Designing a nanobody against thioredoxin

The target is thioredoxin from the PVC group of bacteria: MPGRIQEAGANEFDSIVASGVVLVDFWAQWCGPCLMQIPILEKVAQKWGDRVKFVKVNVDQNTSIAARHGIRSIPILLLYKDGRVVRQLVGVQSETALDSVLEAVTAAGS

The starting nanobody, numbered sequentially along its chain, is: QVQLVESGGGLVQAGGSLRLSCAASGFTVREAYSYWYRQAPGKEREWVAAISAGSGRTRYADSVKGRFTISRDNAKNTVYLQMNSLKPEDTAVYYCNVARLPNPYLMEFYWGQGTQVTVSA

Here is the predicted structure of the unmutated complex.
Amino acid sequence: MPGRIQEAGANEFDSIVASGVVLVDFWAQWCGPCLMQIPILEKVAQKWGDRVKFVKVNVDQNTSIAARHGIRSIPILLLYKDGRVVRQLVGVQSETALDSVLEAVTAAGS
Amino acid sequence: QVQLVESGGGLVQAGGSLRLSCAASGFTVREAYSYWYRQAPGKEREWVAAISAGSGRTRYADSVKGRFTISRDNAKNTVYLQMNSLKPEDTAVYYCNVARLPNPYLMEFYWGQGTQVTVSA
Repeated sequence: MPGRIQEAGANEFDSIVASGVVLVDFWAQWCGPCLMQIPILEKVAQKWGDRVKFVKVNVDQNTSIAARHGIRSIPILLLYKDGRVVRQLVGVQSETALDSVLEAVTAAGS
Repeated sequence: QVQLVESGGGLVQAGGSLRLSCAASGFTVREAYSYWYRQAPGKEREWVAAISAGSGRTRYADSVKGRFTISRDNAKNTVYLQMNSLKPEDTAVYYCNVARLPNPYLMEFYWGQGTQVTVSA
């Protein structure tokens, strides 16, 4: 389970993002850039899985979650800390970009 | 700017047919992924059909397979939903949703305002 990207739907989304550091990937099956992002996130999740929860939300299957967040383009990564969005990353993100953002957000005491 | 205008909705008896249209401007539908969604009263919006950019591969929700057909007309820059063998449970507002790739790293979505389909028993 650590280092794995969890699928989330409407019933569990709010409880998942309520505490800790959570990176949420908004994606769709027909979205080529989203499919590029997934293997990058899998690598990052293996590195950060002890400290960061990785979640993906399919916007075709969860239109209410996407609408609530104003999602008009994908992939979008939302980084939650203790239930609030602290970063929004638009478009495909490199492993290096994700490492930098996660280091900054988890750096309580670094 | 991207604009989507749905039309073709209306009142129809069960067993009847309707064709919905989604006329697009500001982009070419051949280069875009197009979708139909619907929302029945008191329910969440649900996906109905998809047609891919380029190749035109189609996919359908199980509840409409064999009855609904998504297509596009590149000359008219329009996406269609042909709805046959309509049932009262198909009653909903139908929405066109279009996605395009302004660059290889991002897909943008646009929604129409919806068109009402009402199927009477």

All structures here are predictions, and each verdict on binding comes from a computed assessment of the modelled interface rather than from a measurement.

What happens with N103T, at a position in the nanobody's CDR3 loop that has no consistent contact with the target? The mutation is predicted to be neutral, and the starting design remains the running best. T103 stays off the target too, so exchanging these small polar side chains probably changes little that the interface depends on.

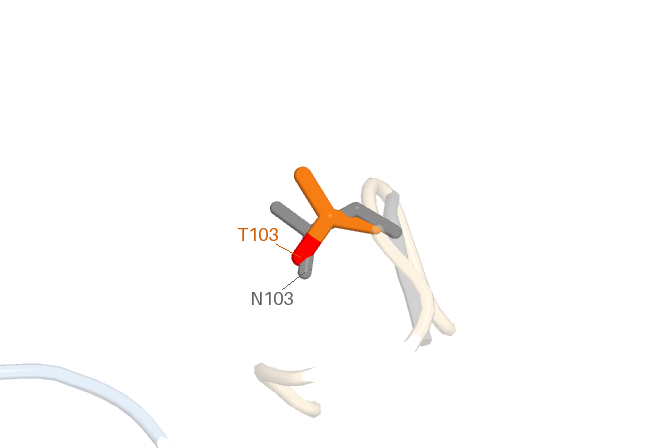
N103T is shown with no target residue near enough to draw; in the close-ups the old side chain is gray, the new one orange and target residues blue. Only one of the repeated predictions is pictured each time, with dashes for its possible hydrogen bonds; the text counts only contacts that most of the models share.

How does a mutant with Y33V, P104F and E108Q fare? Y33 in CDR1 rests against target W30, while in CDR3, P104 grazes target P33 and M36 and E108 grazes target R72 and S73. The calculation disfavors the combination, which is dropped. The model cannot place it reliably on the target. Valine offers the tryptophan less surface, and replacing proline may loosen the loop, but no single mutation can be blamed.

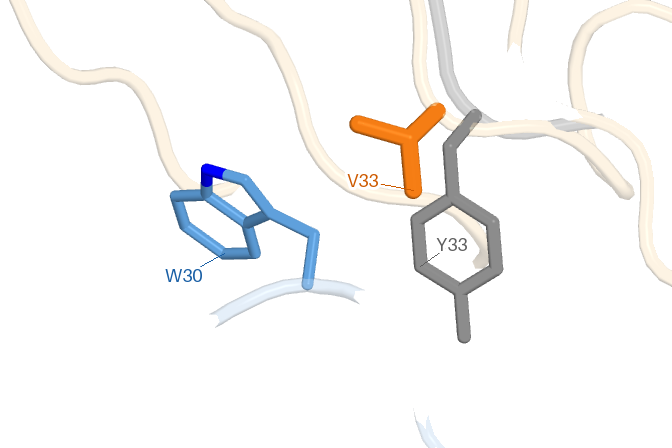
Y33V is shown with target W30.

What about M107Y alone? This CDR3 methionine lies against target C31, and its backbone forms a hydrogen bond with the backbone of target I74. The change is predicted to be deleterious, and the running best stands. With no dependable arrangement of the complex, the reason is an inference: a flexible methionine can fit close to the target's backbone, where a broad, rigid ring may crowd the pairing of the two chains.

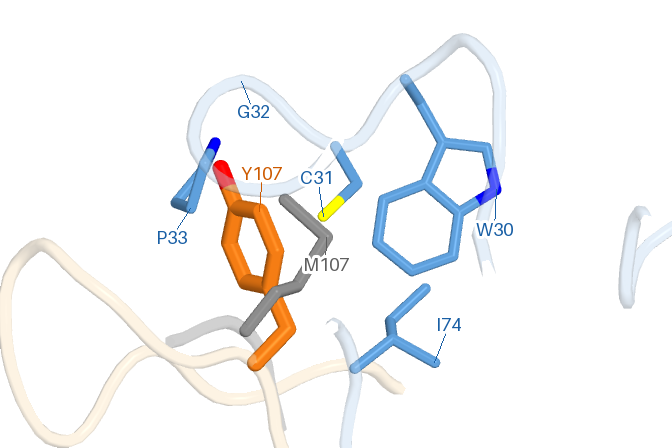
M107Y is shown with target W30, C31, G32, P33 and I74.

Suppose Y33N is paired with P104F, again replacing the tyrosine against target W30 and the proline at the edge of target P33 and M36? This mutant is disfavored by the calculation and set aside. Its position on the target is uncertain. Both mutants carrying P104F have lost ground, which casts suspicion on it, but both also shorten residue 33, so the effects cannot be separated.

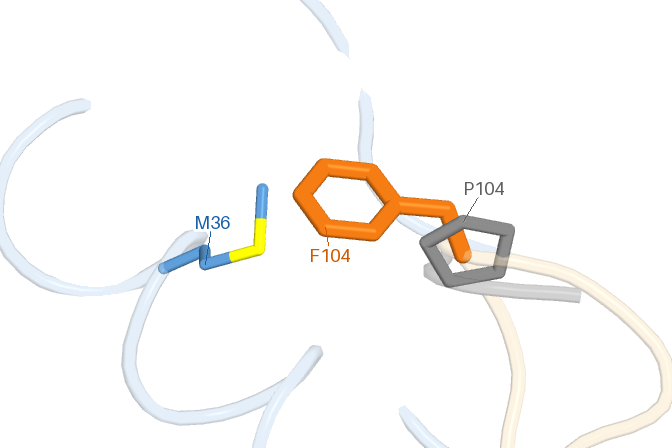
P104F is shown with target M36.

What follows from Y35I with L106H? Y35 in CDR1 also touches target W30, and L106 in CDR3 covers target S73 and V90. The pair is predicted to be deleterious and is not kept. No trustworthy model of the complex emerges. Histidine may be too polar for the surface around the target's valine, and isoleucine gives up the tyrosine's ring and hydroxyl; either could matter.

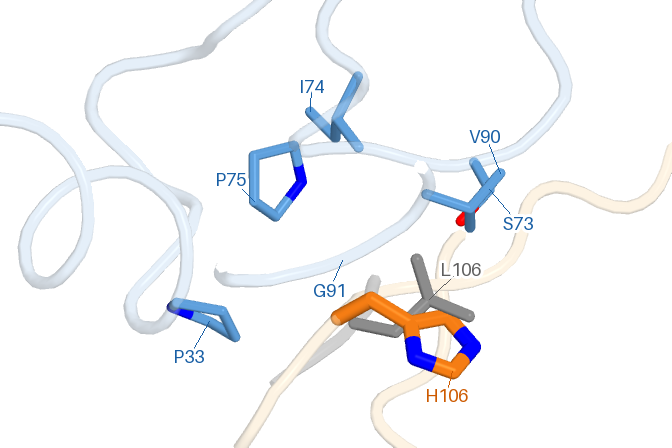
L106H is shown with target P33, S73, I74, P75, V90 and G91.

And if Y35L, R59W and F109A are made together? Y35 and the CDR2 residue R59 both contact target W30. F109 in CDR3 sits against target V59 and I74, with a backbone hydrogen bond to the backbone of target R72. The calculation disfavors this mutant, leaving the running best unchanged. The model settles on no clear placement. Alanine removes most of a hydrophobic contact, a plausible cost, although the changes beside W30 could contribute as well.

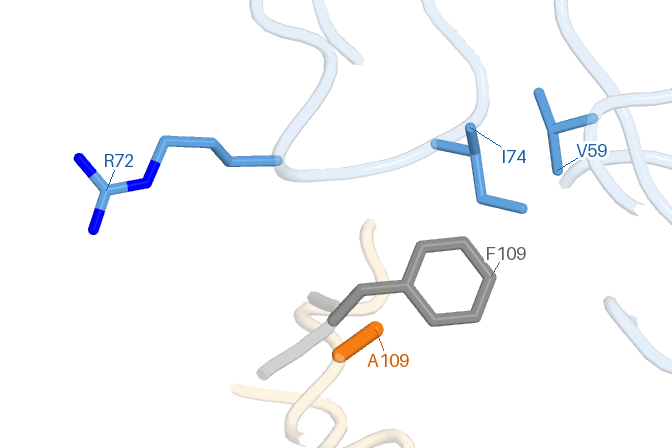
F109A is shown with target V59, R72 and I74.

How do R59S and L106N do, replacing the arginine against target W30 and the leucine over target S73 and V90? Together they are predicted to be deleterious, so neither is carried forward. The resulting complex is too uncertain to read contacts from. Both mutations introduce small polar groups, which probably cover nonpolar target surface less well, but their shares of the loss are unknown.

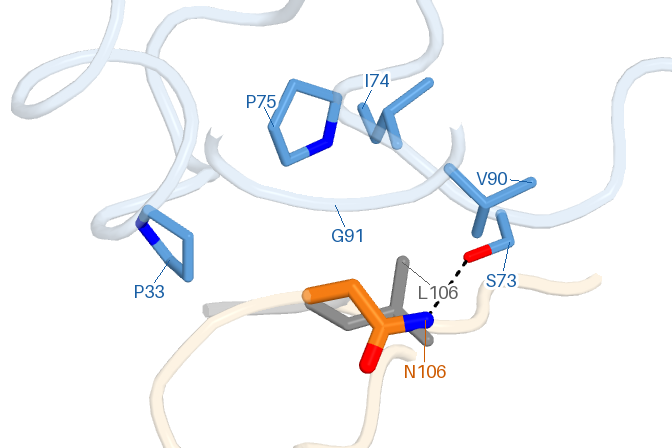
L106N is shown with target P33, S73, I74, P75, V90 and G91.

What does Y105R do? The CDR3 tyrosine lies on target M36 and V92, and its backbone is hydrogen-bonded to that of V92. The mutation is disfavored by the calculation and discarded. The nanobody no longer has a well-defined position on the target. Arginine could in principle make the same backbone bond, so the likelier problem is putting a flexible, charged side chain where a flat ring covered a hydrophobic patch.

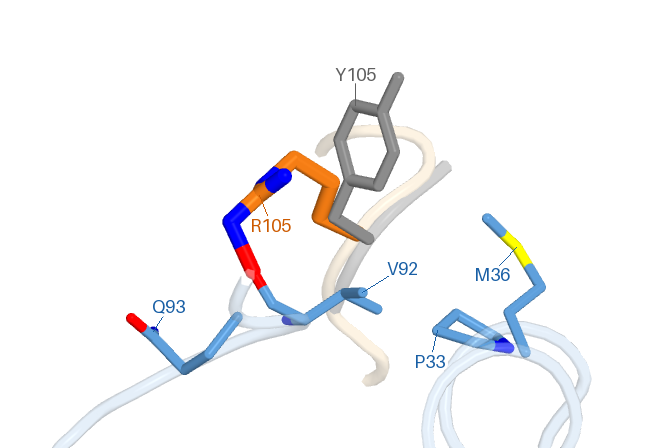
Y105R is shown with target P33, M36, V92 and Q93.

What is the effect of R59Y by itself, where the nanobody's arginine meets target W30? The predicted effect is deleterious, and the arginine stays. The mutant cannot be placed with confidence. Arginine's reach and positive charge may suit the tryptophan's ring, which would also fit the mutants containing R59W and R59S, though those carry other changes.

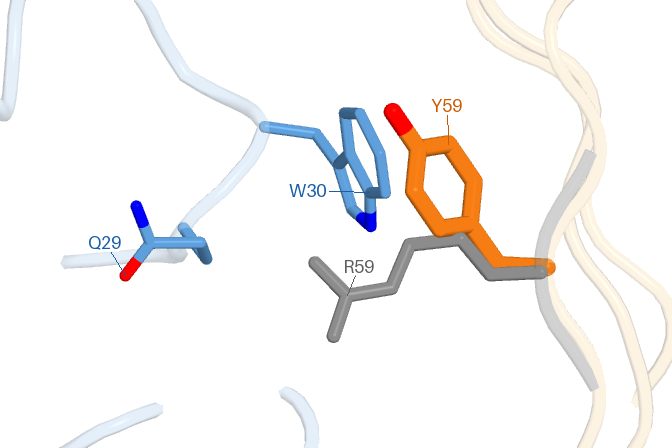
R59Y, overlaid on the earlier design's pose, is shown with target Q29 and W30.

Where do L106A and E108L lead, given that L106 covers target S73 and V90 and E108 only brushes target R72 and S73? The calculation disfavors the pair, and it is left behind. Again the model gives no reliable complex. Mutants with histidine, asparagine or alanine at 106 have all fared worse, suggesting a need for a sizeable hydrophobic side chain, though each has a second mutation.

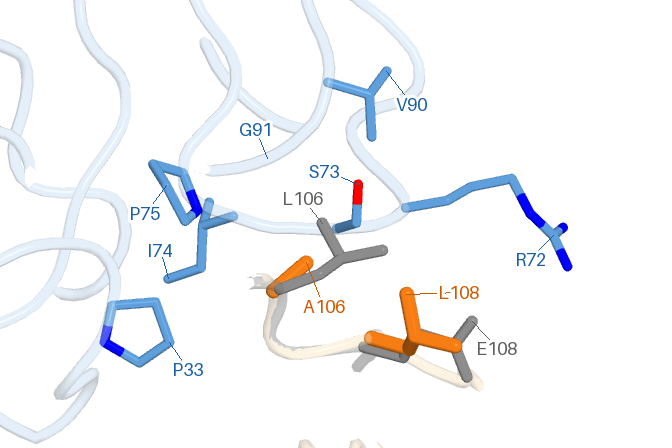
L106A and E108L are shown with target P33, R72, S73, I74, P75, V90 and G91.

What comes of F109T alone, replacing the ring that contacts target V59 and I74 at the residue whose backbone bonds to target R72? It is predicted to be strongly deleterious and is rejected. No convincing placement remains. Threonine is smaller and partly polar, so it probably supplies too little hydrophobic surface to hold this end of CDR3 against the target.

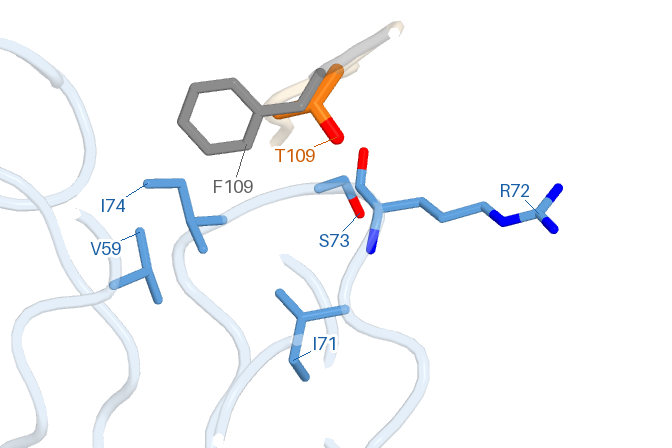
F109T, overlaid on the earlier design's pose, is shown with target V59, I71, R72, S73 and I74.

How does E108Q do on its own, at the glutamate that lightly touches target R72 and S73? It is predicted to be neutral, so the starting design is still the running best. Q108 settles against S73. The negative charge seems dispensable despite the nearby target arginine, and the earlier loss with Y33V, P104F and E108Q more likely arose from the other two mutations.

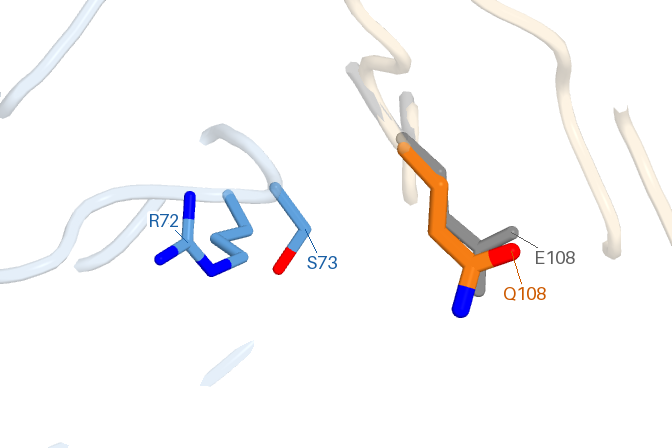
E108Q is shown with target R72 and S73.

What happens when A99R replaces a CDR3 alanine that makes no lasting contact with the target? The calculation favors it, and this mutant becomes the running best. R99 reaches target W30, and the nanobody shifts. L106 gains contact with target I74 and G91, and M107 with W30, while Y35 and R59 lose touch with W30. The long arginine spans a gap that alanine cannot, and the benefit may come from both that contact and the closer fit of CDR3.

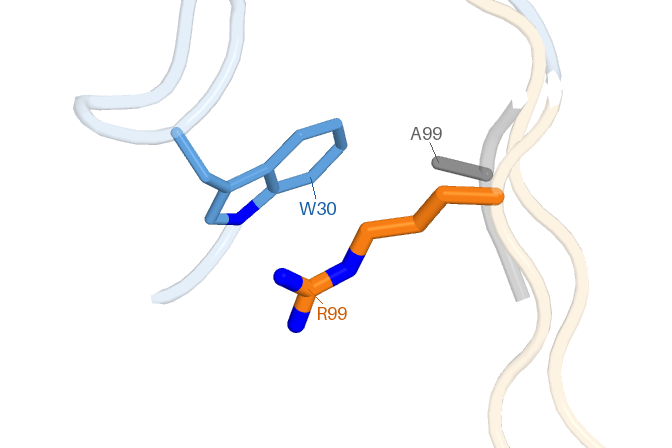
A99R is shown with target W30.

What if N103T and F109I are added to that design? N103 still has no consistent target contact. F109 now touches target W30, V59, I71, R72, S73 and I74 and retains its backbone bond to R72. The pair is predicted to be strongly beneficial, and both mutations join the running best. T103 stays clear of the target, while I109 keeps the backbone bond and lies against R72, S73 and I74.

The nanobody shifts again. Y33 regains target W30, and framework Y37 hydrogen-bonds to target D60 and touches T63; R99 and M107 leave W30, and L106 leaves I74. Since N103T was neutral earlier, F109I is the likelier cause, although it is not tested alone. Isoleucine is more compact than phenylalanine and more hydrophobic than threonine, which may let the nanobody sit better while still covering I74.

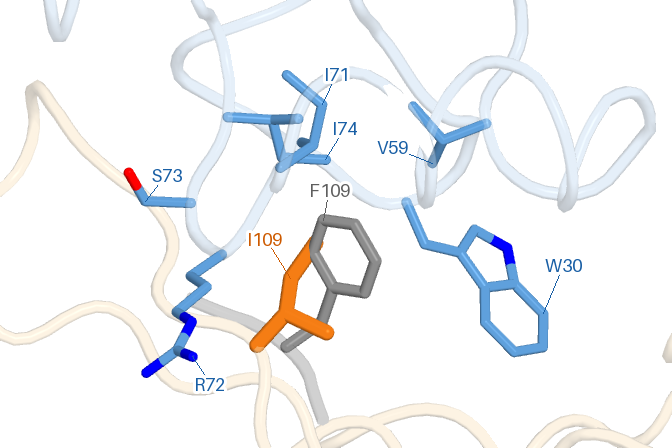
F109I is shown with target W30, V59, I71, R72, S73 and I74.

How do Y33I, S52R and P102A fare together? Y33 and the CDR2 residue S52 both touch target W30, while P102 in CDR3 has no persistent contact. The mutant is favored by the calculation, and all three mutations are carried into the running best. I33 and R52 both lie against W30, A102 remains off the target, and Y35 now contacts target D60 and hydrogen-bonds to it. Arginine may cover the tryptophan better than serine does, but the credit cannot be divided. Position 33 evidently need not be aromatic in this setting.

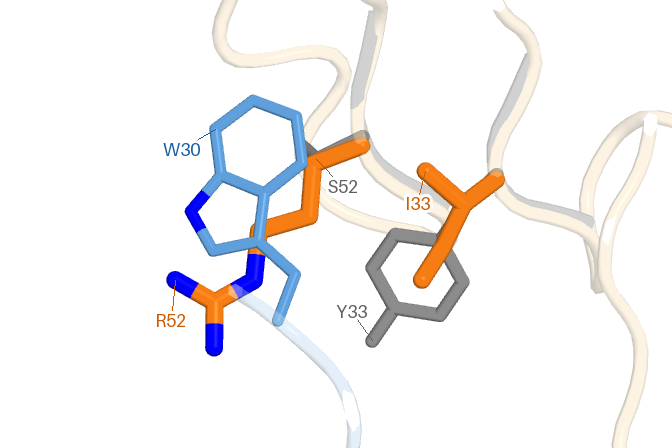
Y33I and S52R are shown with target W30.

What results from L106D with I109V? L106 covers target S73, V90 and G91, and I109 lies along target R72, S73 and I74 with its backbone bonded to R72. The calculation strongly disfavors the pair, and the running best is retained. The model loses any reliable placement. Burying an aspartate near V90 would probably be costly, in line with the other substitutions at 106, though the shorter valine at 109 may add to the loss.

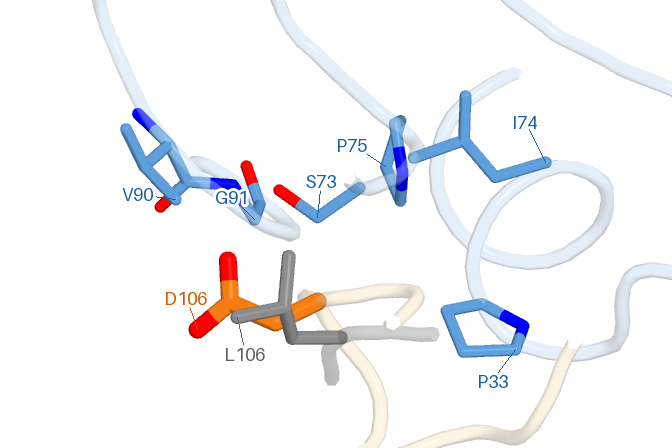
L106D, overlaid on the earlier design's pose, is shown with target P33, S73, I74, P75, V90 and G91.

The best design overall carries Y33I, S52R, A99R, P102A, N103T and F109I. It is strongly favored over the start by the calculation, and its interface is predicted with confidence. Its sequence is: QVQLVESGGGLVQAGGSLRLSCAASGFTVREAISYWYRQAPGKEREWVAAIRAGSGRTRYADSVKGRFTISRDNAKNTVYLQMNSLKPEDTAVYYCNVRRLATPYLMEIYWGQGTQVTVSA

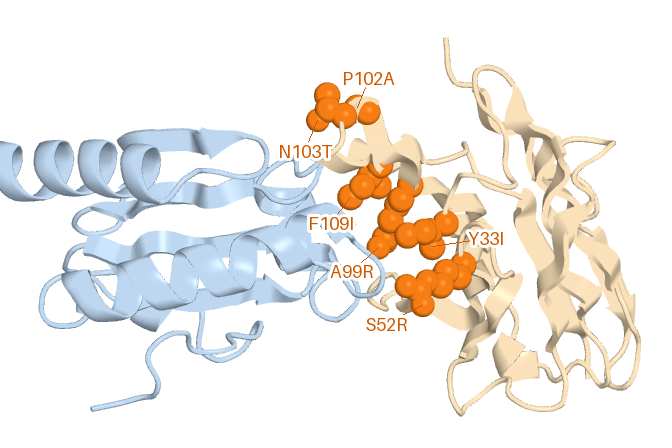
The whole final complex is shown with the target pale blue, the nanobody pale orange and the side chains that differ from the start as orange spheres.

What, then, does this target want from a binder? The predictions favor a CDR3 that forms backbone hydrogen bonds from Y105, M107 and I109 to target V92, I74 and R72, respectively, and covers the nearby surface with largely hydrophobic side chains. That means a tyrosine ring at 105 over target M36 and V92, leucine at 106 by target V90, flexible methionine at 107 against target C31 and I74, and compact isoleucine at 109. L101 adds a contact with target P33.

Around target W30, the favored design combines the nonpolar I33 and A50 with arginines R52 and R59. Target D60 takes polar partners: hydrogen bonds from Y35 and Y37 and a salt bridge from R99, which ends up here rather than on W30. The framework also contributes, with W47 against D60, E44 hydrogen-bonded to target S64 and the backbone of R45 to target T63.

The nanobody tolerates conservative changes at 103 and 108 in these predictions. The clearest things to avoid are arginine at 105, tyrosine at 59 or 107, and threonine at 109. Small, polar or charged residues at 106 and phenylalanine at 104 also look unfavorable, although that evidence comes only from combined mutations.